# Antibody variants against an alphaproteobacterial DUF982 protein

The antibody Fv covered a surface of the DUF982 domain-containing protein from Alphaproteobacteria made up of its N-terminal loop, a short strand and the loop after it, and parts of its helices. All structures and binding effects described here were estimated by computation, and only experiments could confirm them.

Target sequence: MIEIYWGSPLTLVISEDGDTKKFTTIEQAYYWLNKKWPVTDKARDRAIELIDAAMNCLAPVSAARLAFVSAARTAGFIPDYDLVEVSPGV

Starting design: VH: QVQLVQSGAEVKKPGASVKVSCKASGYDLEDFELHWVRQAPGQGLEWMGYIFPLTGRAKYAQNFQDRVTMTRDTSISTAYMELSRLRSDDTAVYYCARRDFMDDTYAFDYWGQGTTVTVSS VL: DIVMSQSPSSLSASVGDRVTITCKSSQSLYNSSNEKNLLAWYQQKPGKSPKLLIYWASTRESGVPDRFSGSGSGTDFTLTISSLQPEDFATYYCQQGAGPVTFGQGTKLEIK

Predicted structure:
């Protein structure tokens, strides 16, 4: 595996019509934050920072994932709760 | 149409370095990974590493870790692979190859035409 | 690194024949995150760069003729050409993407 997987895939609802996008690697999330993101806010900048740090083995992949979810919410995307890293047995 | 055009053939002496270029057209270089693969005469394919042009970050195959550098210049849609301390068994055709990282295929859909590097004393 | 073993190393066949090339990996290529086997097949003609035929073990790349099919899962994979055409005489490589990229040693398909 030459990319960094971040656990179970993260699916976002990306449009009002219910279109979705599945993210399996931190590189995919980094690409979207830089090229496809609809806003430029602090949550986006934090997610880019933590994903970049995770790519360089300087931060946990789990922290990068949480920052991406936070950025997605502030950007108006909706994490699919059935596919967002559902905690086992909660 | 997607195209990867590589620099021309090189003849080098042992101990020298070579820098091969790969110019992308028909797509944005930042939207795909670019990998380097070589093929010695009569032999199979050997992966050397890749660059992620959006960040400029590269990862190298263990066998090349201390001799290879992969870079890019997104302003001219061009990637580079430099191999140092050349020896005769580095004689090969060097390919750049594109990978779409957004669809999880982990395969190379377009390849450059190849650059022949000959290392001889 | 994941070792990829192809067989046969070479074979001779006639136009119209059905041929089968196998590829075995030292580790499973199944990726639970995308539920795919990360195995690709390439065709390479002399003096040319490789051409992608199959990815995810069994999905044909756009523009690749129906006579090419891939199958298998885990560690055992097969490329089948159902009716050889003159343009199919080439060398074929499998490639894994589950770890640092490695290729099989190649299978040379020659005209009989």
């Amino acid at each position: 595996m030459i990319e960094i997987y971040w656990g179970s895939p993260l699916t976002l609802v990306i449009s009002e019509d219910g279109d979705t996008k599945k993210f399996t690697t931190i590189e995919q999330a980094y690409y979207w934050l830089n090229k496809k993101w609809p806003v430029t806010d602090k949550a986006r900048d934090r997610a880019i920072e933590l994903i970049d740090a995770a790519m360089n083995c300087l931060a946990p992949v789990s922290a990068a994932r949480l920052a991406f979810v936070s950025a997605a919410r502030t950007a108006g995307f909706i994490p699919d709760y059935d596919l967002v890293e559902v905690s086992p047995g909660v | 149409q997607v195209q990867l055009v590589q620099s021309g053939a090189e003849v080098k002496k042992p101990g020298a370095s070579v820098k091969v270029s790969c110019k992308a057209s028909g797509y944005d270089l930042e939207d795909f990974e670019l990998h380097w693969v070589r093929q010695a005469p009569g032999q199979g394919l050997e992966w050397m590493g890749y660059i992620f042009p959006l960040t400029g970050r590269a990862k190298y195959a263990q066998n090349f870790q201390d001799r290879v550098t992969m870079t890019r210049d997104t302003s001219i849609s061009t990637a580079y692979m430099e191999l140092s301390r050349l020896r005769s068994d580095d004689t090969a055709v060097y390919y750049c190859a594109r990978r779409d990282f957004m669809d999880d295929t982990y395969a190379f859909d377009y390849w450059g035409q190849g650059t022949t590097v000959t290392v001889s004393s | 690194d994941i070792v990829m073993s192809q067989s046969p190393s070479s074979l001779s066949a006639s136009v119209g024949d059905r041929v089968t090339i196998t590829c075995k990996s030292s580790q499973s290529l199944y990726n639970s995150s995308n539920e795919k086997n990360l195995l690709a097949w390439y065709q390479q003609k002399p003096g040319k760069s490789p051409k992608l035929l199959i990815y995810w073990a069994s999905t044909r790349e756009s523009g690749v003729p129906d006579r090419f099919s891939g199958s298998g899962s885990g560690t055992d994979f097969t490329l089948t050409i159902s009716s050889l055409q003159p343009e199919d005489f080439a060398t074929y490589y499998c490639q894994q993407g589950a770890g640092p990229v490695t290729f099989g040693q190649g299978t040379k398909l020659e005209i009989k």

Residues are numbered sequentially along each chain, not by an antibody scheme. At the start, heavy-chain loops lay across target Glu27, Gln28, Tyr30, Tyr31 and Lys35, while both antibody chains met the target's N-terminal loop. Each step was made from, and compared with, the working design, meaning the best variant up to that point.

Step 1. Light-chain p.Ser33Arg, p.Leu38His and p.Pro100Arg left predicted binding essentially unchanged. Arg33 kept serine's contact with target Tyr5, reached target Pro9 and hydrogen-bonded to the backbone of target Gly7. His38 lay against target Met1 as leucine had, and Arg100, like proline, only grazed the target. The added contacts brought no net benefit, and the swaps were dropped.

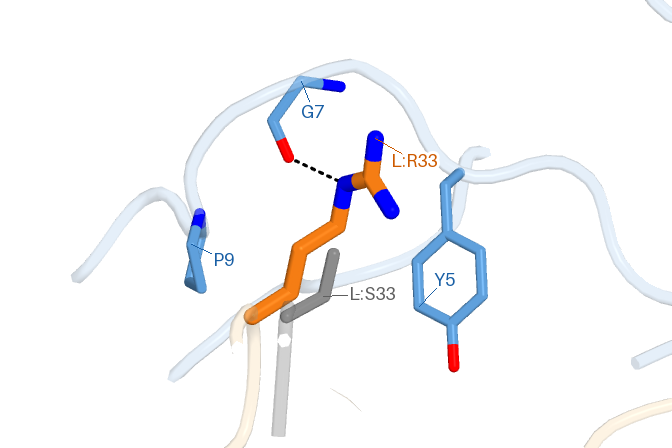
Light-chain p.Ser33Arg beside target Tyr5, Gly7 and Pro9, with the old side chain gray, the new one orange and target residues blue. These views use one predicted model apiece and draw its polar contacts as dashes; the text counts only contacts that most of the models share.

Step 2. Heavy-chain p.Asp28Arg, p.Asp31Tyr and p.Thr55Val sharply reduced predicted binding and were rejected. Both aspartates had formed salt bridges with target Lys35, and the threonine had rested on target Tyr30. The variant could not be placed reliably, so its contacts were unknown. Removing two negative charges and adding a positive one beside a lysine plausibly hurt, though no single swap could be blamed.

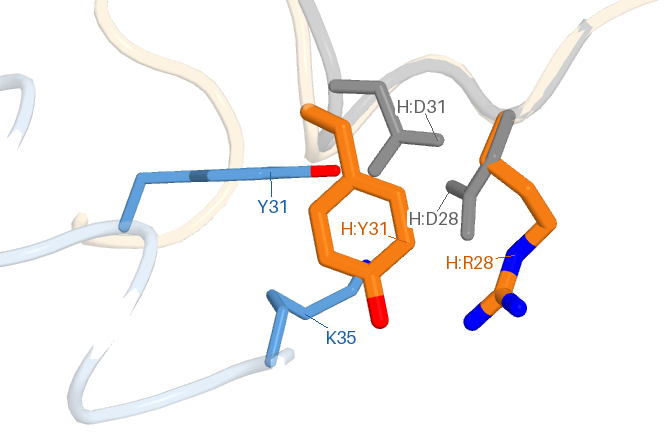
Heavy-chain p.Asp31Tyr and p.Asp28Arg, laid onto the earlier design's pose, near target Tyr31 and Lys35.

Step 3. With light-chain p.Val101Ile, predicted affinity stayed about level. Valine at this CDR-L3 position had made no consistent contact, and the longer isoleucine only brushed target Ile2. Heavy-chain Tyr106 gained a hydrogen bond to target Glu3, but the working design stayed as it was.

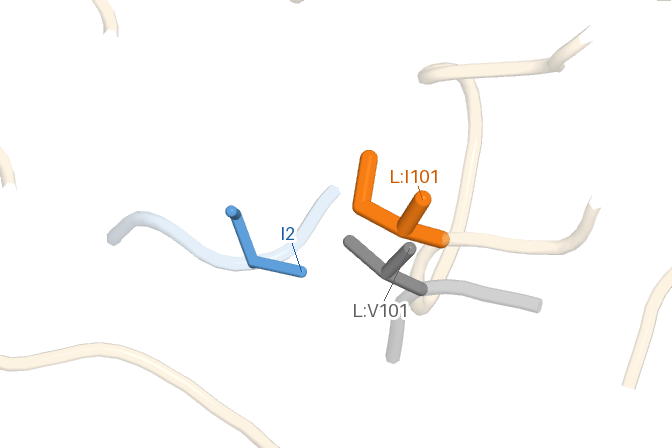
Light-chain p.Val101Ile next to target Ile2.

Step 4. Heavy-chain p.Glu33Phe improved predicted binding. The CDR-H1 glutamate had sat close to the like charge of target Glu3, whereas phenylalanine packed against target Glu3 and Glu27. The swap probably relieved repulsion while giving the carbon stems of those side chains a ring to lie on. It entered the working design.

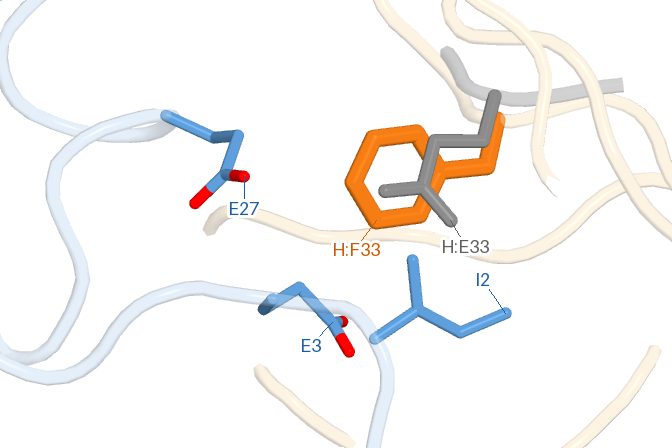
Heavy-chain p.Glu33Phe among target Ile2, Glu3 and Glu27.

Step 5. After heavy-chain p.Arg99Leu, predicted binding was about the same. The CDR-H3 arginine's salt bridge with target Glu3 gave way to a faint contact with target Ile2. Heavy-chain Tyr106 picked up packing and a hydrogen bond with that glutamate, which may have compensated. Arginine was retained.

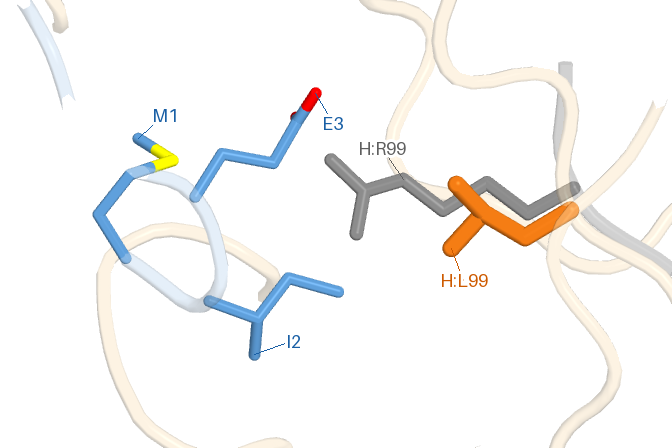
Heavy-chain p.Arg99Leu with target Met1, Ile2 and Glu3.

Step 6. Heavy-chain p.Asp31Pro made predicted affinity fall steeply and was discarded. Aspartate had packed against and hydrogen-bonded to target Tyr31 while pairing with target Lys35. No dependable model of the new complex emerged. Proline could supply neither polar interaction, and its rigid backbone may also have distorted CDR-H1.

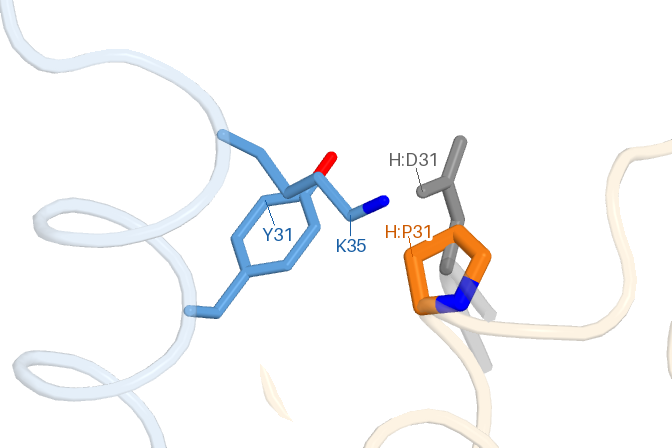
Heavy-chain p.Asp31Pro near target Tyr31 and Lys35.

Step 7. Heavy-chain p.Tyr106Phe left predicted binding practically unchanged and was not kept. Without its hydroxyl, this CDR-H3 ring lost a hydrogen bond to target Tyr5 and scarcely reached that residue. The bond therefore seemed to contribute little in this design.

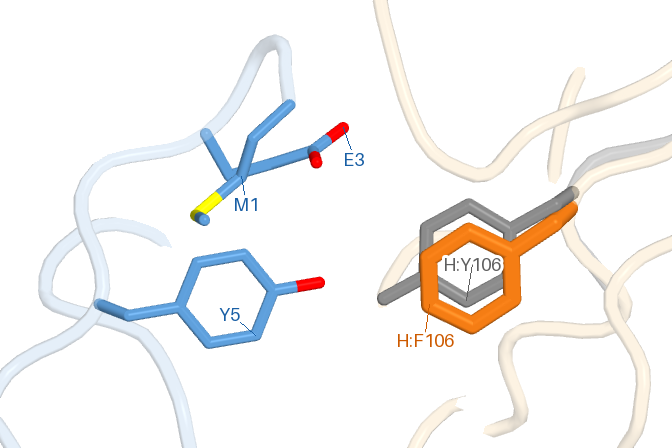
Heavy-chain p.Tyr106Phe beside target Met1, Glu3 and Tyr5.

Step 8. With heavy-chain p.Phe52Arg, predicted binding was greatly reduced. The CDR-H2 phenylalanine had lain against target Glu27, and the arginine variant had no trustworthy bound position. Although arginine can pair with glutamate, this site apparently suited a flat, nonpolar ring better than a flexible, charged side chain. Phenylalanine stayed.

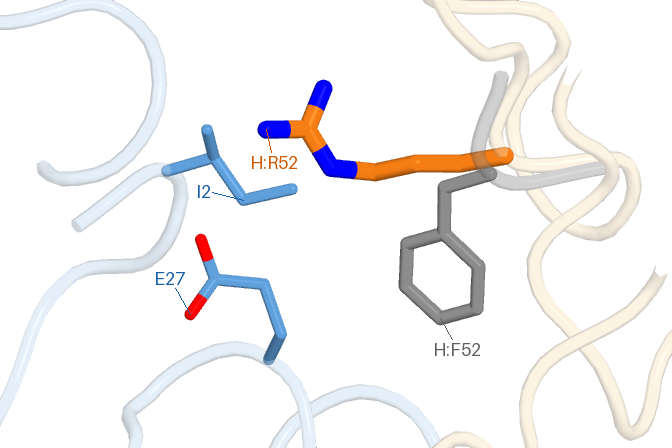
Heavy-chain p.Phe52Arg with target Ile2 and Glu27.

Step 9. Heavy-chain p.Phe101Ile greatly improved predicted binding and was carried forward. Isoleucine preserved this CDR-H3 position's backbone hydrogen bond to target Gln28 and its contact with target Tyr31, and added packing against the glutamine. Nearby, heavy-chain Tyr50 engaged target Glu3, and heavy-chain Phe52 reached target Tyr30. The smaller, branched side chain may have let neighboring loops settle more closely onto the target.

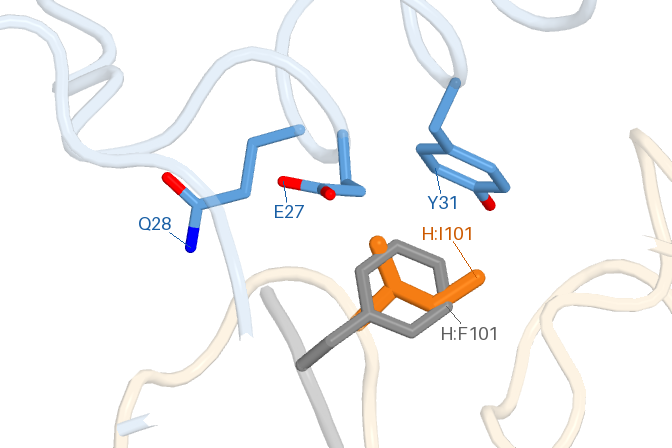
Heavy-chain p.Phe101Ile against target Glu27, Gln28 and Tyr31.

Step 10. When heavy-chain p.Thr55Ala and p.Asp104Leu were combined with light-chain p.Val101Ile, predicted affinity rose, and all three joined the working design. Heavy-chain Ala55 kept the contact with target Tyr30 and added target Met55. Heavy-chain Leu104 packed against target Thr24 and Gln28, where aspartate had made hydrogen bonds. Light-chain Ile101 now rested on target Ile2, and heavy-chain Tyr50 moved its hydrogen bond from target Glu3 to the backbone of target Ile2. Broader nonpolar contact was a likely reason, but the credit belonged to the set, and the light-chain swap alone had been neutral in step 3.

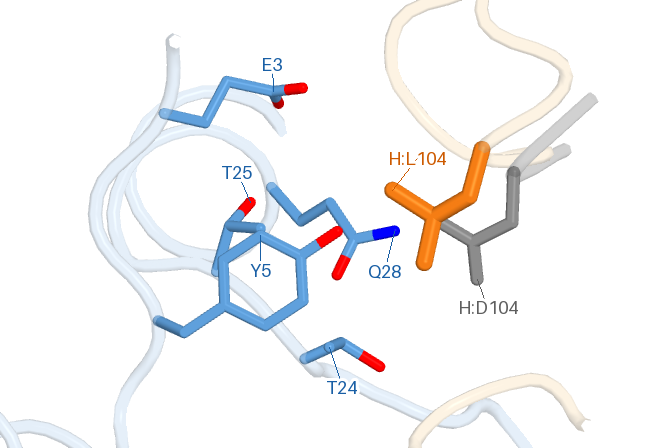
Heavy-chain p.Asp104Leu near target Thr24, Thr25 and Gln28.

Step 11. Heavy-chain p.Asp31Ile, p.Phe33Leu and p.Ile101Met brought a large fall in predicted affinity and were set aside. Ile31 still touched target Tyr31 but lacked aspartate's hydrogen bond and salt bridge. Leu33 kept target Glu3 and lost target Glu27, which Met101 now contacted along with target Tyr31. Heavy-chain Met102 also lost its packing against target Lys21 and Phe23. The missing polar bonds and thinner packing could both have contributed.

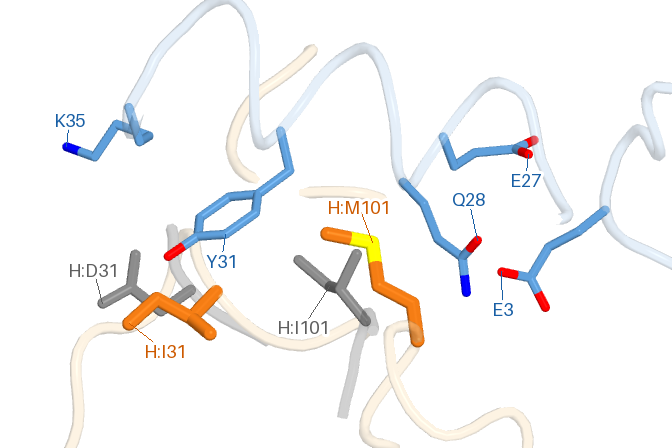
Heavy-chain p.Ile101Met and p.Asp31Ile with target Glu27, Gln28, Tyr31 and Lys35.

Step 12. Heavy-chain p.Ala55Trp, p.Lys59Asn and p.Tyr106Arg reduced predicted binding and were not adopted. Trp55 added contact with target Asn56 and a hydrogen bond to target Asp52. Asn59 touched target Met1 but gave up lysine's bond to the backbone of target Ile2. Arg106 formed a salt bridge with target Glu3 while losing tyrosine's packing on that residue and on target Met1. Heavy-chain Trp47 also left target Ile2, and heavy-chain Arg57 lost its bond to the backbone of target Met55. These losses apparently outweighed the new interactions.

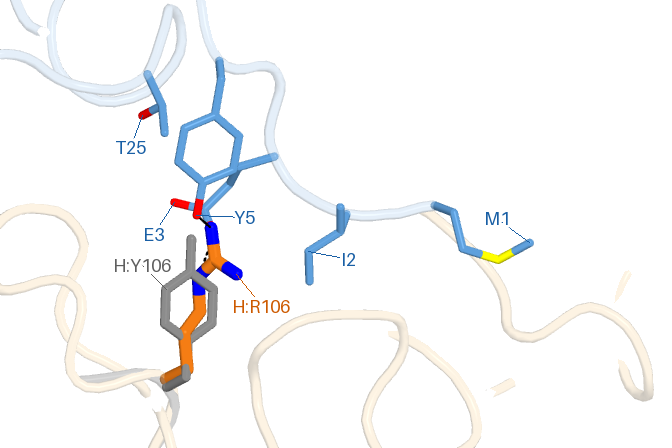
Heavy-chain p.Tyr106Arg among target Met1, Ile2, Glu3 and Tyr5.

Step 13. With heavy-chain p.Asp31Trp, predicted affinity fell. Tryptophan lay against target Tyr31, but the hydrogen bond to it and the salt bridge to target Lys35 were gone, as was the bond from heavy-chain Lys59 to target Ile2. Packing alone seemed a poor substitute for the carboxylate, so aspartate remained.

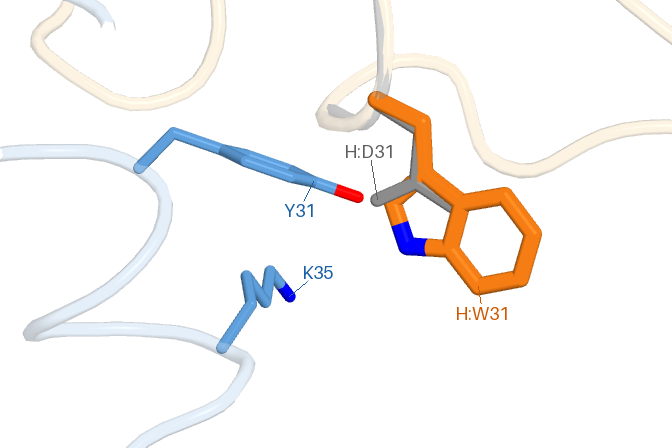
Heavy-chain p.Asp31Trp beside target Tyr31 and Lys35.

Step 14. Heavy-chain p.Phe33Ile and p.Tyr106Leu, together with light-chain p.Asn34Asp, strongly reduced predicted binding and were dropped. Heavy-chain Ile33 hardly reached target Glu3 and lost target Glu27. Heavy-chain Leu106 held target Met1 and Ile2 but could not hydrogen-bond to target Glu3 or Tyr5. Light-chain Asp34 turned a marginal contact with target Lys22 into a salt bridge and bonded to target Thr24. Poorer coverage of target Glu3 may have cost more than those bonds returned.

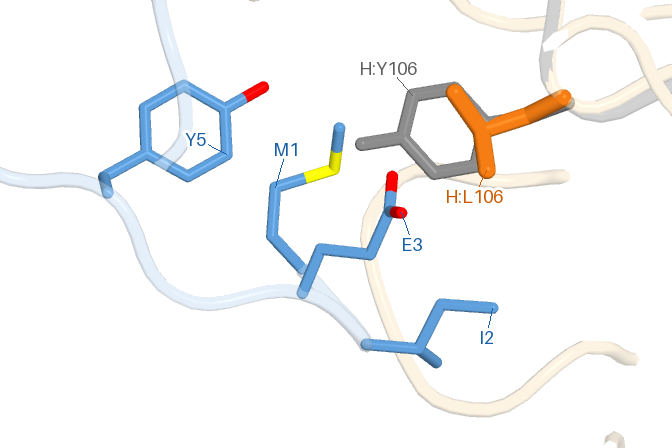
Heavy-chain p.Tyr106Leu with target Met1, Ile2, Glu3 and Tyr5.

Step 15. Following heavy-chain p.Met102Glu, predicted binding was essentially unchanged. Methionine had spread across target Lys21, Phe23, Gln28, Tyr31 and Trp32. Glutamate still packed against the last two, hydrogen-bonded to the tryptophan and formed salt bridges with target Lys21 and Lys36. Charge pairing appeared roughly to balance the lost packing, and methionine was kept.

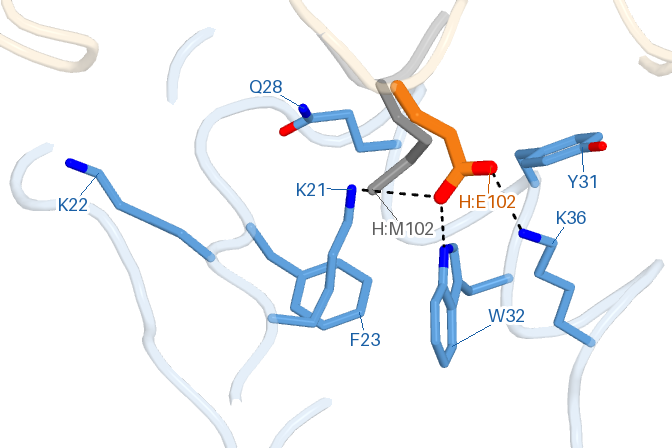
Heavy-chain p.Met102Glu among target Lys21, Phe23, Tyr31, Trp32 and Lys36.

Step 16. Heavy-chain p.Arg57Val, p.Lys59Phe and p.Leu104Gln left predicted affinity about level and were not taken up. Val57 and Phe59 rested on target Met55 and Ile2, respectively, without the former hydrogen bonds to those backbones. Gln104 bonded to target Tyr5 and Thr24 but no longer packed against target Gln28. The swaps may each have been neutral, or their effects may have cancelled.

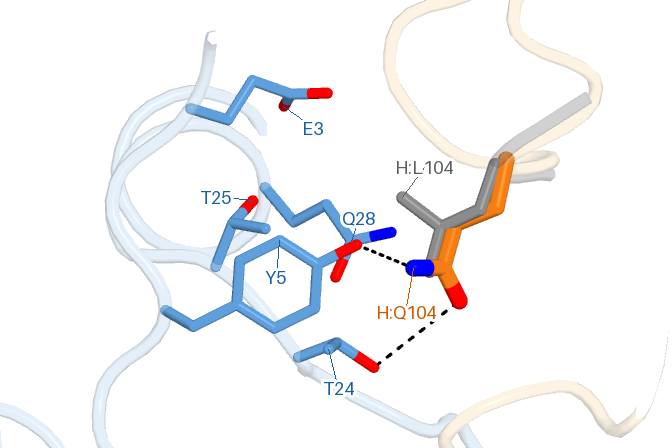
Heavy-chain p.Leu104Gln near target Tyr5, Thr24 and Gln28.

The best variant overall was the working design from step 10, carrying heavy-chain p.Glu33Phe, p.Thr55Ala, p.Phe101Ile and p.Asp104Leu with light-chain p.Val101Ile. Its predicted binding was greatly improved over the start, and its interface was modelled with confidence.

Final design: VH: QVQLVQSGAEVKKPGASVKVSCKASGYDLEDFFLHWVRQAPGQGLEWMGYIFPLAGRAKYAQNFQDRVTMTRDTSISTAYMELSRLRSDDTAVYYCARRDIMDLTYAFDYWGQGTTVTVSS VL: DIVMSQSPSSLSASVGDRVTITCKSSQSLYNSSNEKNLLAWYQQKPGKSPKLLIYWASTRESGVPDRFSGSGSGTDFTLTISSLQPEDFATYYCQQGAGPITFGQGTKLEIK

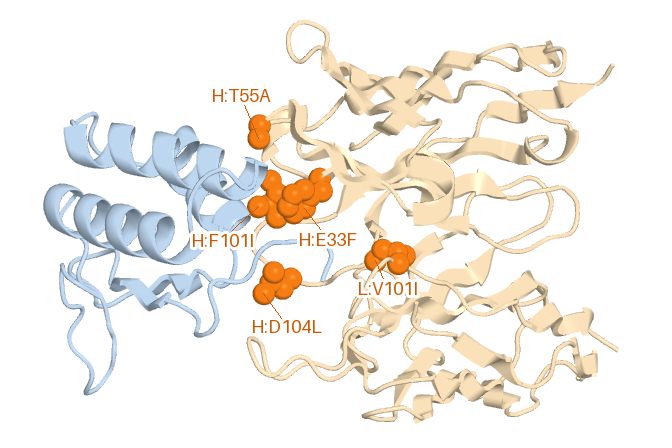
The whole final complex, with the target pale blue, the binder pale orange and side chains that differ from the start shown as orange spheres.

Against this target, the predictions favored an acidic edge facing target Lys35, next to a well-fitted nonpolar center. Heavy-chain Asp28, Glu30 and Asp31 formed that edge, and every variant that replaced Asp31 fared worse. In the center, the preferred residues were phenylalanine at heavy-chain 33 and 52, covering target Glu3, Glu27 and Tyr30, and the compact isoleucine at heavy-chain 101 against target Tyr31. Heavy-chain Ala55 and Leu104 with light-chain Ile101 were favored as a group.

There was more freedom at heavy-chain 99, 102 and 106, which tolerated leucine, glutamate and phenylalanine, respectively. Nonaromatic residues at heavy-chain 106 appeared only in combinations that fared worse, so a ring was the safer choice there. The predictions argued against removing the acid at heavy-chain 31, and against glutamate at heavy-chain 33, arginine at heavy-chain 52 or phenylalanine at heavy-chain 101. They also gave no support for trading established packing for extra salt bridges.